Interviewer: The target is a VOC domain-containing protein from Actinomycetes, possibly one domain of a longer chain: MNRLGAVVVEARDPRALARFYANLLDLPITSAEDDWVDVGHTGATRLSFQLAPEHQPPAWPDPASPMQFHLDIDVDDIDAAEATALELGATRLPWPPEWDDPAPESGERTDGFRVYADPAGHPFCLCRA
The starting binder is a nanobody of 118 residues: QVQLQESGGGLVQAGGSLRLSCAASAADFSDYTFGWYRQAPGKERAAAAAAFSSGSTKAADSVKGRFTISRDNAKNTVYLQMNSLKPEDTAVYYCAANHVKKPLQEYWGQGTQVTVSS
Where on the target does it sit?

Designer: On a patch with two characters. Loops supply Trp60, Pro61, Trp95, Trp99 and several aspartates, including Asp62, Asp100, Asp101 and Asp111. Strands supply a greasier area around Phe113, Val115 and Cys125, with Asp72 at its side. The starting binder reaches the loops mostly through CDR2 and the strands through CDR3. Numbering simply runs along each chain, not by an antibody scheme. Every structure and every verdict here is computed; nothing has been measured in a laboratory.

Interviewer: The first trial combines F52L, S53Q and K58T, all in CDR2. Beneficial, detrimental or neutral?

Designer: In the template, Phe52 packs against target Trp99, Asp100, Asp101 and Pro102, Lys58 lies on Trp99, and Ser53 only grazes Thr110. The prediction is detrimental, so the template stays. The variant has no reliable modelled placement, so its new contacts can't be read. One possible reason is that Thr58 lacks lysine's length and positive charge beside an acidic loop.

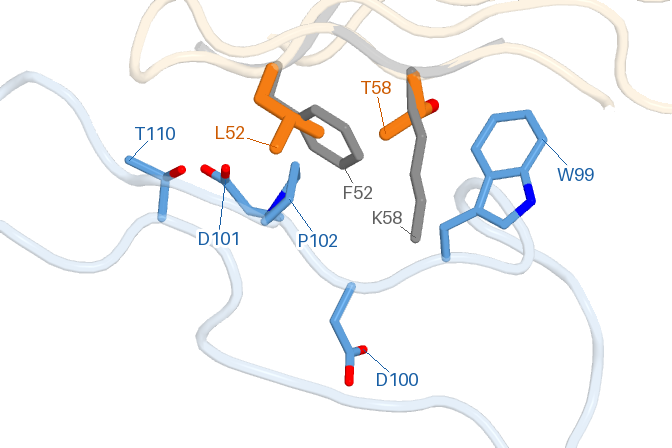
F52L and K58T, old side chains gray and new ones orange, laid onto the earlier pose near target Trp99, Asp100, Asp101, Pro102 and Thr110 in blue. Here and below, any dashes link polar atoms that lie close in one sampled model; the text counts only contacts that most of the models share.

Interviewer: The next trial is in CDR3: N98L, P103R, L104M and E106L. Does the binder engage the target more strongly?

Designer: Asn98 touches Pro96, and Pro103 packs on Asp72, Phe113 and Cys125. Leu104 sits among Trp60, Met67, His70, Val115 and Cys125, while Glu106 hydrogen-bonds to Trp60. Yes, more strongly, by prediction, and all four replacements carry forward. Arg103 now forms salt bridges with Asp72 and Asp74, Met104 keeps leucine's contacts, Leu106 still packs on Trp60 and Pro61, and Leu98 moves to Pro94 and Phe113. Arginine's charge opposite two aspartates probably helps, though the trial can't separate the four.

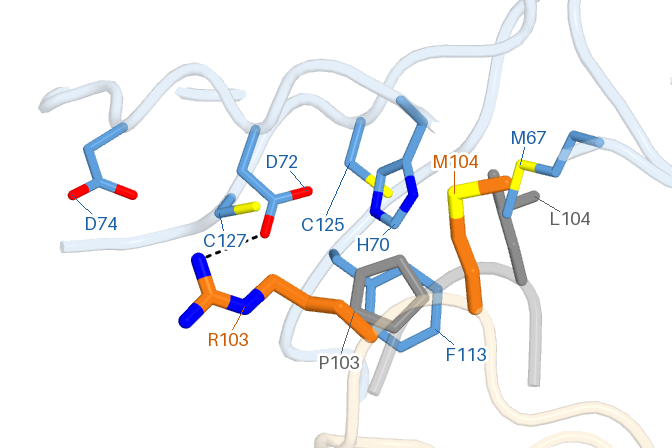
P103R and L104M near target Met67, His70, Asp72, Asp74, Phe113, Cys125 and Cys127.

Interviewer: Now T33S in CDR1 with F52E in CDR2. Is predicted binding left intact, or changed?

Designer: Thr33 packs on Trp95, and Phe52 on Trp99 and Asp101. It changes for the better, by prediction, and both replacements join the template. The contacts don't readily explain it: Ser33 and Glu52 touch the target only lightly, and Ser54 and Ser56 lose hydrogen bonds to Asp101. Lys58 does gain a salt bridge with Asp100, which may compensate.

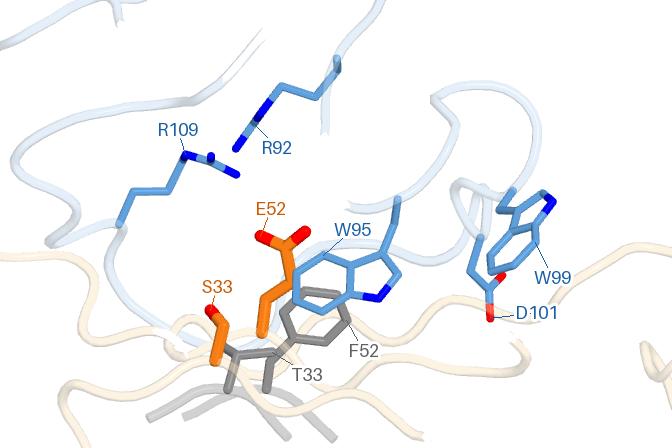
T33S and F52E near target Arg92, Trp95, Trp99, Asp101 and Arg109.

Interviewer: Then D31T in CDR1, A59Y in CDR2, and R103H and L106A in CDR3. How does this variant fare against the template?

Designer: Asp31 has no steady contact, Ala59 and Arg103 brush Trp99 and Phe113, and Leu106 packs on Trp60 and Pro61. It's expected to fare far worse, and the template stands. The model can't settle on a pose. Cutting Leu106 back to alanine may sacrifice greasy surface against Trp60 and Pro61, but four replacements are mixed together here.

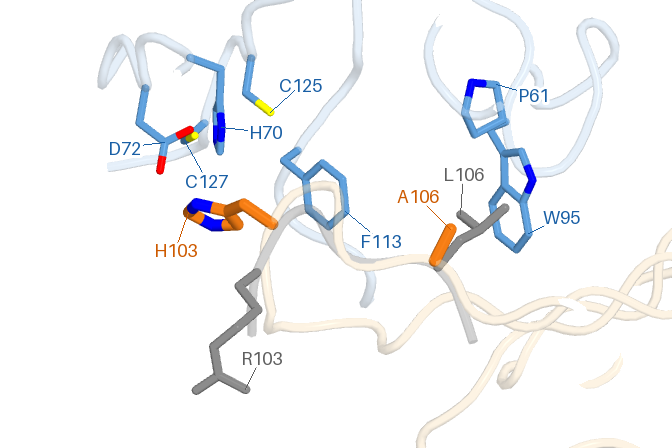
R103H and L106A near target Pro61, His70, Asp72, Trp95, Phe113, Cys125 and Cys127.

Interviewer: Next come G35F in CDR1 and K101H and M104N in CDR3. Which label applies?

Designer: Gly35 skims Trp95, Lys101 packs on Thr110, and Met104 fills the pocket formed by Trp60, Met67, His70, Val115, Pro123 and Cys125. Predicted detrimental, so nothing carries forward. The pose changes: Phe35 finds Pro96, His101 loses steady contact, and Asn104 keeps only faint touches on Trp60 and Met67. A polar asparagine is probably a poor substitute for methionine in that greasy pocket.

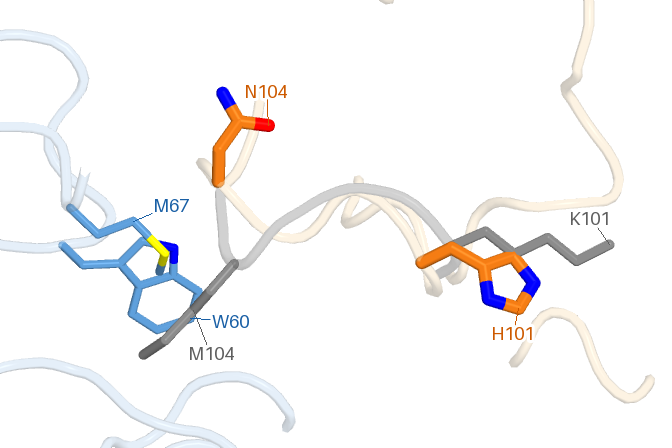
K101H and M104N, the old binder laid onto the new pose, near target Trp60 and Met67.

Interviewer: G55Q in CDR2, with V100N and M104Y in CDR3. Is engagement stronger?

Designer: Gly55 just meets Ser106. Val100 packs on Asp111 and shares a backbone-to-backbone hydrogen bond with Gly112, and Met104 is in its pocket. No, it's much weaker by prediction, and the template is unchanged. No dependable pose emerges. Tyrosine's larger, more polar side chain may not suit the space methionine fills.

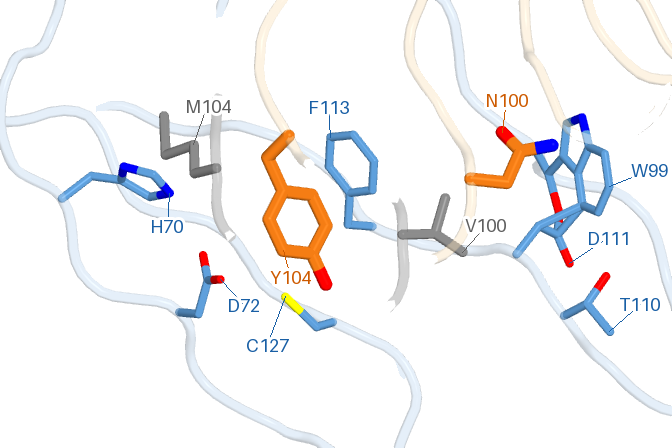
V100N and M104Y near target His70, Asp72, Trp99, Thr110, Asp111, Phe113 and Cys127.

Interviewer: G35L in CDR1, S53I and K58W in CDR2, and R103L in CDR3. Is binding intact or changed?

Designer: Gly35, Ser53 and Arg103 make only light contact, with Trp95, Thr110 and Phe113 respectively. Lys58 packs on Trp95 and Trp99 and forms a salt bridge with Asp100. Binding is predicted to change sharply for the worse, so the template remains. The modelled placement is too uncertain to interpret. Tryptophan can't replace lysine's charge opposite Asp100, which is a plausible part of the loss.

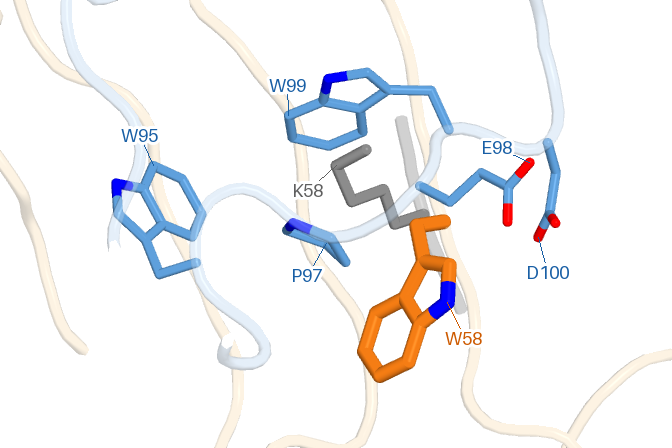
K58W near target Trp95, Pro97, Glu98, Trp99 and Asp100.

Interviewer: E52W and S56R in CDR2, plus V100A in CDR3. How does it compare?

Designer: Glu52 lightly touches Trp95 and Arg109, Ser56 has no steady contact, and Val100 packs on Asp111 and pairs with Gly112 through the backbone. The variant is predicted to fare better and becomes the template. Trp52 packs on Pro96, Trp99, Asp100 and Asp101. Arg56 hydrogen-bonds to the backbone of Pro102 and packs on Pro102 and Pro104. Ala100 keeps the backbone link, but Lys58 loses its salt bridge. Arginine's length and charge probably suit this acidic loop, though its share of the gain is unknown.

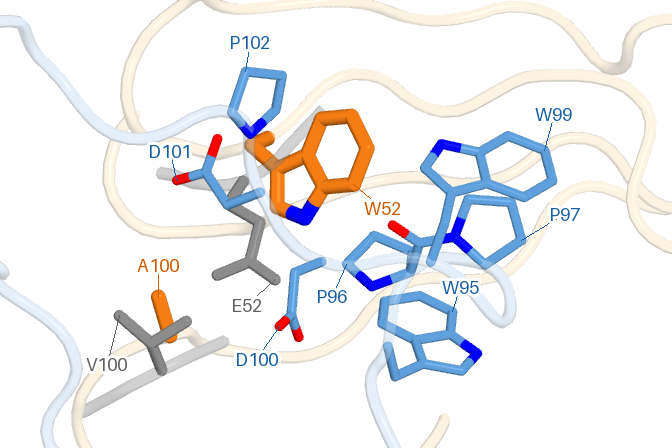
E52W and V100A near target Trp95, Pro96, Pro97, Trp99, Asp100, Asp101 and Pro102.

Interviewer: R56Q in CDR2 with R103A and L106Y in CDR3. Beneficial, detrimental or neutral?

Designer: Arg56 holds Pro102 and Pro104, Arg103 lightly touches Phe113, and Leu106 packs on Pro61 and Trp95. Strongly detrimental, by prediction, so the template holds. Gln56 keeps only Pro102, while Ala103 packs on Phe113 and Cys125 and Tyr106 on Trp60 and Pro61. Contacts survive, then, but two positive charges leave an aspartate-rich site, which may matter more.

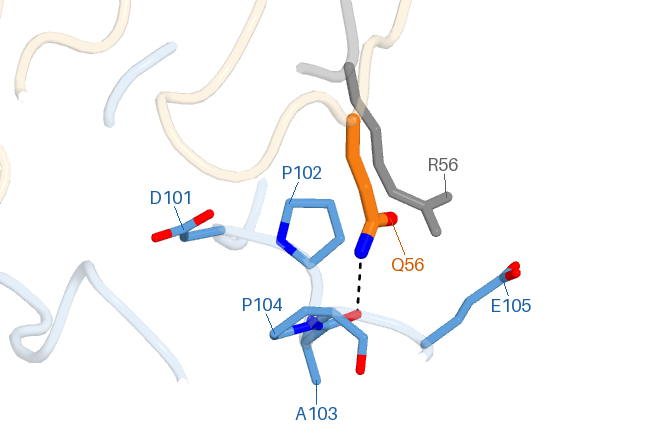
R56Q near target Asp101, Pro102, Ala103, Pro104 and Glu105.

Interviewer: D31S in CDR1 and L98N in CDR3. Is the binder more strongly engaged?

Designer: Asp31 has no steady contact, and Leu98 packs on Trp95 and Phe113. No, far less strongly, by prediction, and neither replacement is kept. Yet Asn98 still packs on both residues. Tyr37 loses a hydrogen bond to Trp95 and Arg45 loses Pro63, but these changes hardly account for so large a drop.

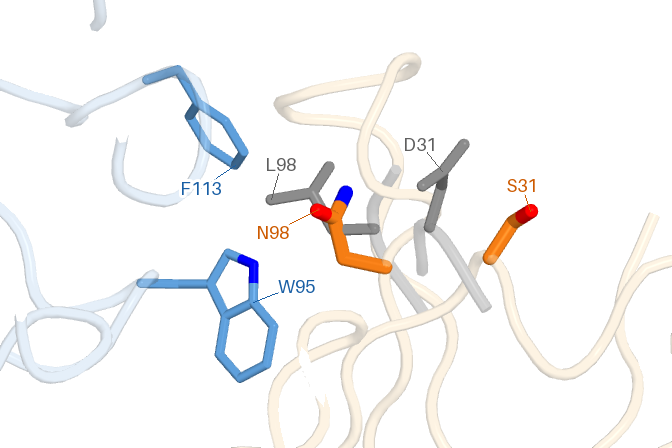
D31S and L98N near target Trp95 and Phe113.

Interviewer: A50N and K58I in CDR2, with M104D in CDR3. Intact or changed?

Designer: Ala50 packs on Pro96, Lys58 on Trp99, and Met104 in its pocket, where it also meets Phe113. The prediction is a large change for the worse, and the template stays put. The variant's pose can't be trusted. Aspartate would bring a negative charge into a mostly greasy pocket, a likely contributor.

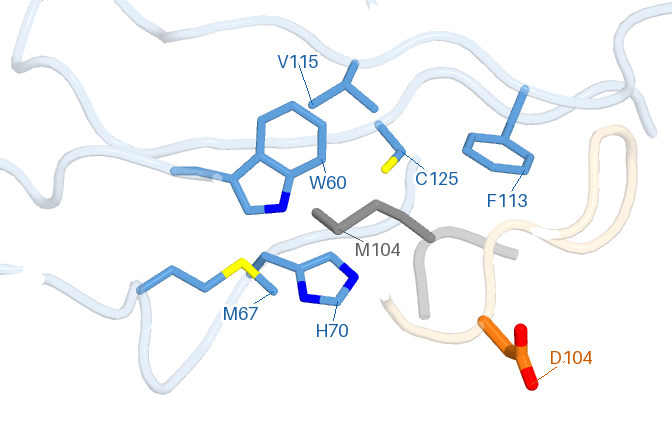
M104D, laid onto the earlier pose, near target Trp60, Met67, His70, Phe113, Val115 and Cys125.

Interviewer: Three CDR3 replacements now: A96W, K102F and M104F. How does the variant fare?

Designer: Ala96 packs on Trp95, Lys102 just reaches Phe113, and Met104 occupies the same pocket. It's modelled as far worse, and the template survives. Again there is no clear pose to read. Phenylalanine is greasy, so polarity isn't the issue at 104; its bulkier, stiffer ring may be.

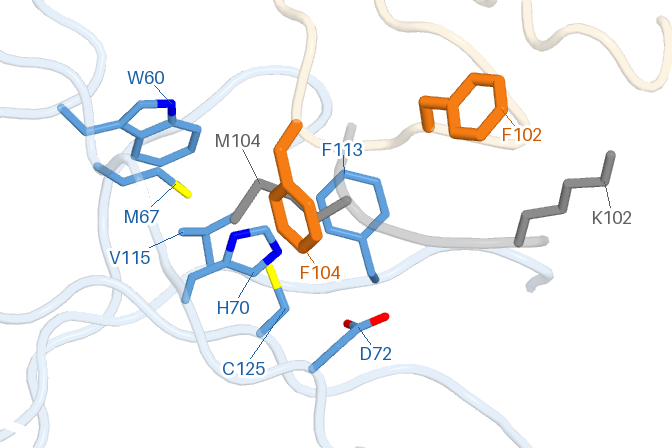
K102F and M104F near target Trp60, Met67, His70, Asp72, Phe113, Val115 and Cys125.

Interviewer: L98N returns, this time with K101S, also in CDR3. Which label?

Designer: Leu98 packs on Trp95 and Phe113, and Lys101 lightly touches Thr110, Gly112 and Phe113. Detrimental by a wide margin, according to the prediction; the template is retained. Asn98 keeps Trp95 but loses Phe113, and Ser101 has no steady contact. Leu106 gains Trp60 in exchange, so the contacts explain the drop only in part.

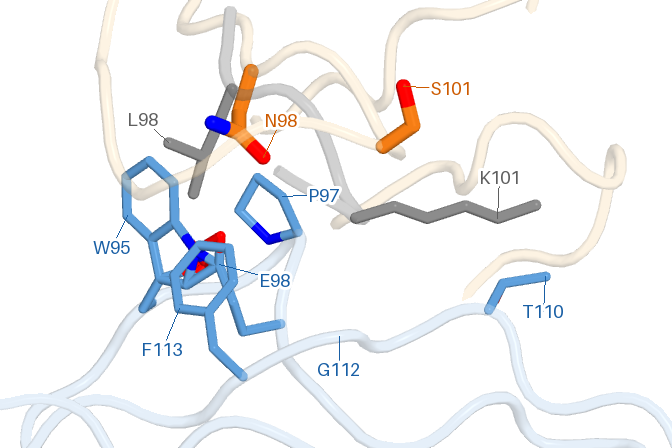
L98N and K101S near target Trp95, Pro97, Glu98, Thr110, Gly112 and Phe113.

Interviewer: D31S and L98N come back together, now with W52E in CDR2. Stronger engagement?

Designer: Trp52 packs on Pro96, Trp99, Asp100 and Asp101; Leu98 packs on Trp95 and Phe113; Asp31 is idle. Yes, stronger, by prediction, and all three enter the template. Glu52 hydrogen-bonds to Trp99, to Thr110 and to Thr110's backbone, and packs on Arg109, despite sitting near Asp111. Asn98 hydrogen-bonds to Trp95. The other two replacements fare far worse without W52E on this same template, so W52E makes the difference in their company. Its polar, charged group probably suits Thr110 and Arg109.

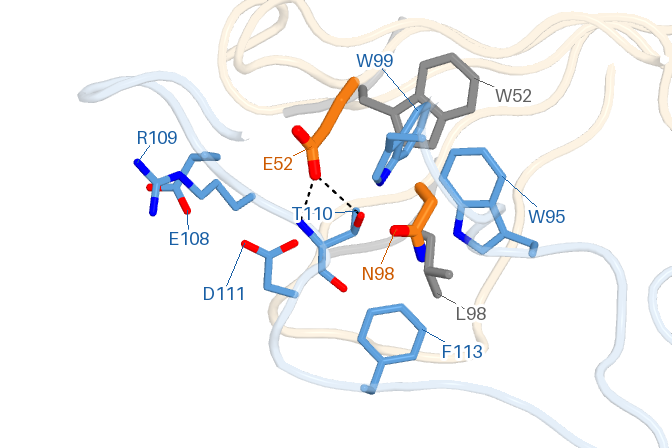
W52E and L98N near target Trp95, Trp99, Glu108, Arg109, Thr110, Asp111 and Phe113.

Interviewer: A51P and T57S in CDR2, N98D and L106F in CDR3. Does binding stay intact?

Designer: Ala51 grazes Trp99, and Thr57 makes backbone hydrogen bonds with Asp100 and Asp101. Asn98 hydrogen-bonds to Trp95, and Leu106 packs on Trp60, Pro61 and Trp95. It changes, much for the worse, by prediction, so the template is kept. No pose is convincing. Asp98 adds a negative charge to an already acidic neighborhood, one possible cause among four.

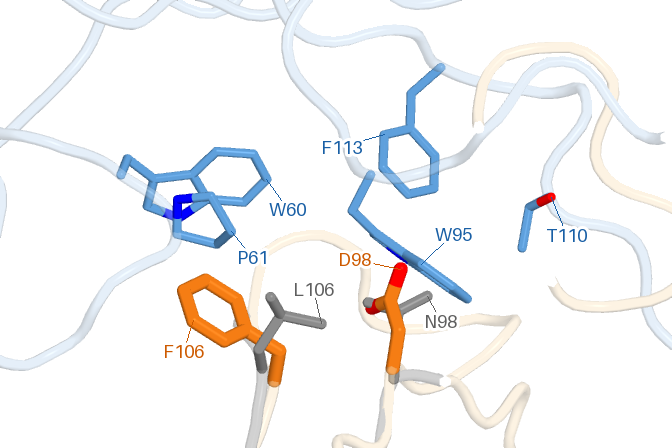
N98D and L106F, laid onto the earlier pose, near target Trp60, Pro61, Trp95, Thr110 and Phe113.

Interviewer: And R56S in CDR2 with R103P and M104G in CDR3?

Designer: Arg56 packs along Trp99 and Asp101 to Pro104 and forms a salt bridge with Asp111. Arg103 forms one with Asp72, and Met104 fills its pocket. The variant is expected to fare far worse than the template, which stands. Ser56 keeps only Trp99, Pro103 still packs on Asp72 and Phe113, and Gly104 barely reaches the pocket. Glu52 gains a salt bridge with Arg109, but losing two others to aspartates probably costs more.

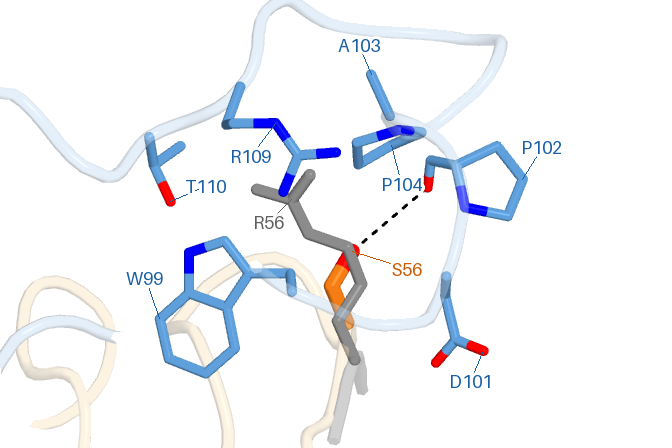
R56S near target Trp99, Asp101, Pro102, Ala103, Pro104, Arg109 and Thr110.

Interviewer: Which design is the overall best?

Designer: The template from the trial with D31S, W52E and L98N, predicted to be far better than the start: QVQLQESGGGLVQAGGSLRLSCAASAADFSSYSFGWYRQAPGKERAAAAAAESSGRTKAADSVKGRFTISRDNAKNTVYLQMNSLKPEDTAVYYCAANHAKKRMQLYWGQGTQVTVSS

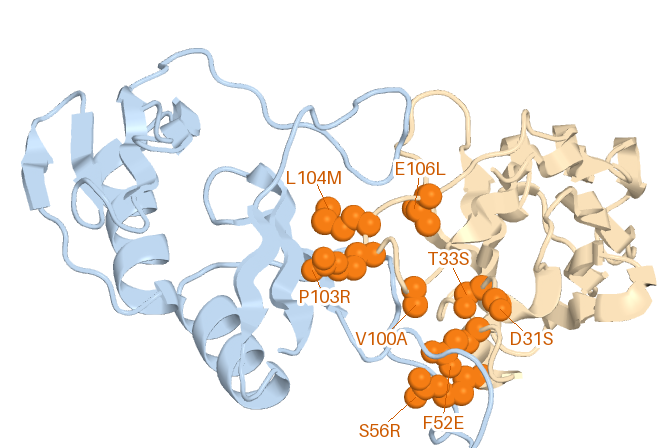
The whole final complex, target pale blue and binder pale orange, with side chains that differ from the start as orange spheres.

Interviewer: What does this target want from a binder?

Designer: The predictions favor a greasy, flexible side chain at 104, in the pocket of Trp60, Met67, His70 and Val115. Methionine stays, while asparagine, aspartate, tyrosine, phenylalanine and glycine all appear in losing variants. They also favor positive charge facing the aspartates: Arg103 toward Asp72, Arg56 toward Asp111 and Lys58 toward Asp100. Every replacement of those three residues falls in a losing trial. Leucine suits 106, against Trp60, Pro61 and Trp95; alanine, tyrosine and phenylalanine there all come with losses.

Position 52 depends on its surroundings. Glutamate replaces phenylalanine in one gain, tryptophan replaces glutamate in another, and glutamate then returns to reach Thr110 and Arg109. Asn98 is equally conditional, favored only alongside Glu52.

What to avoid is polar, oversized or missing side chains in the 104 pocket, and loss of positive charge near the aspartates. Most of these replacements were tried in combination, so the position-by-position lessons remain inferences, and whether any of these designs really binds is unknown.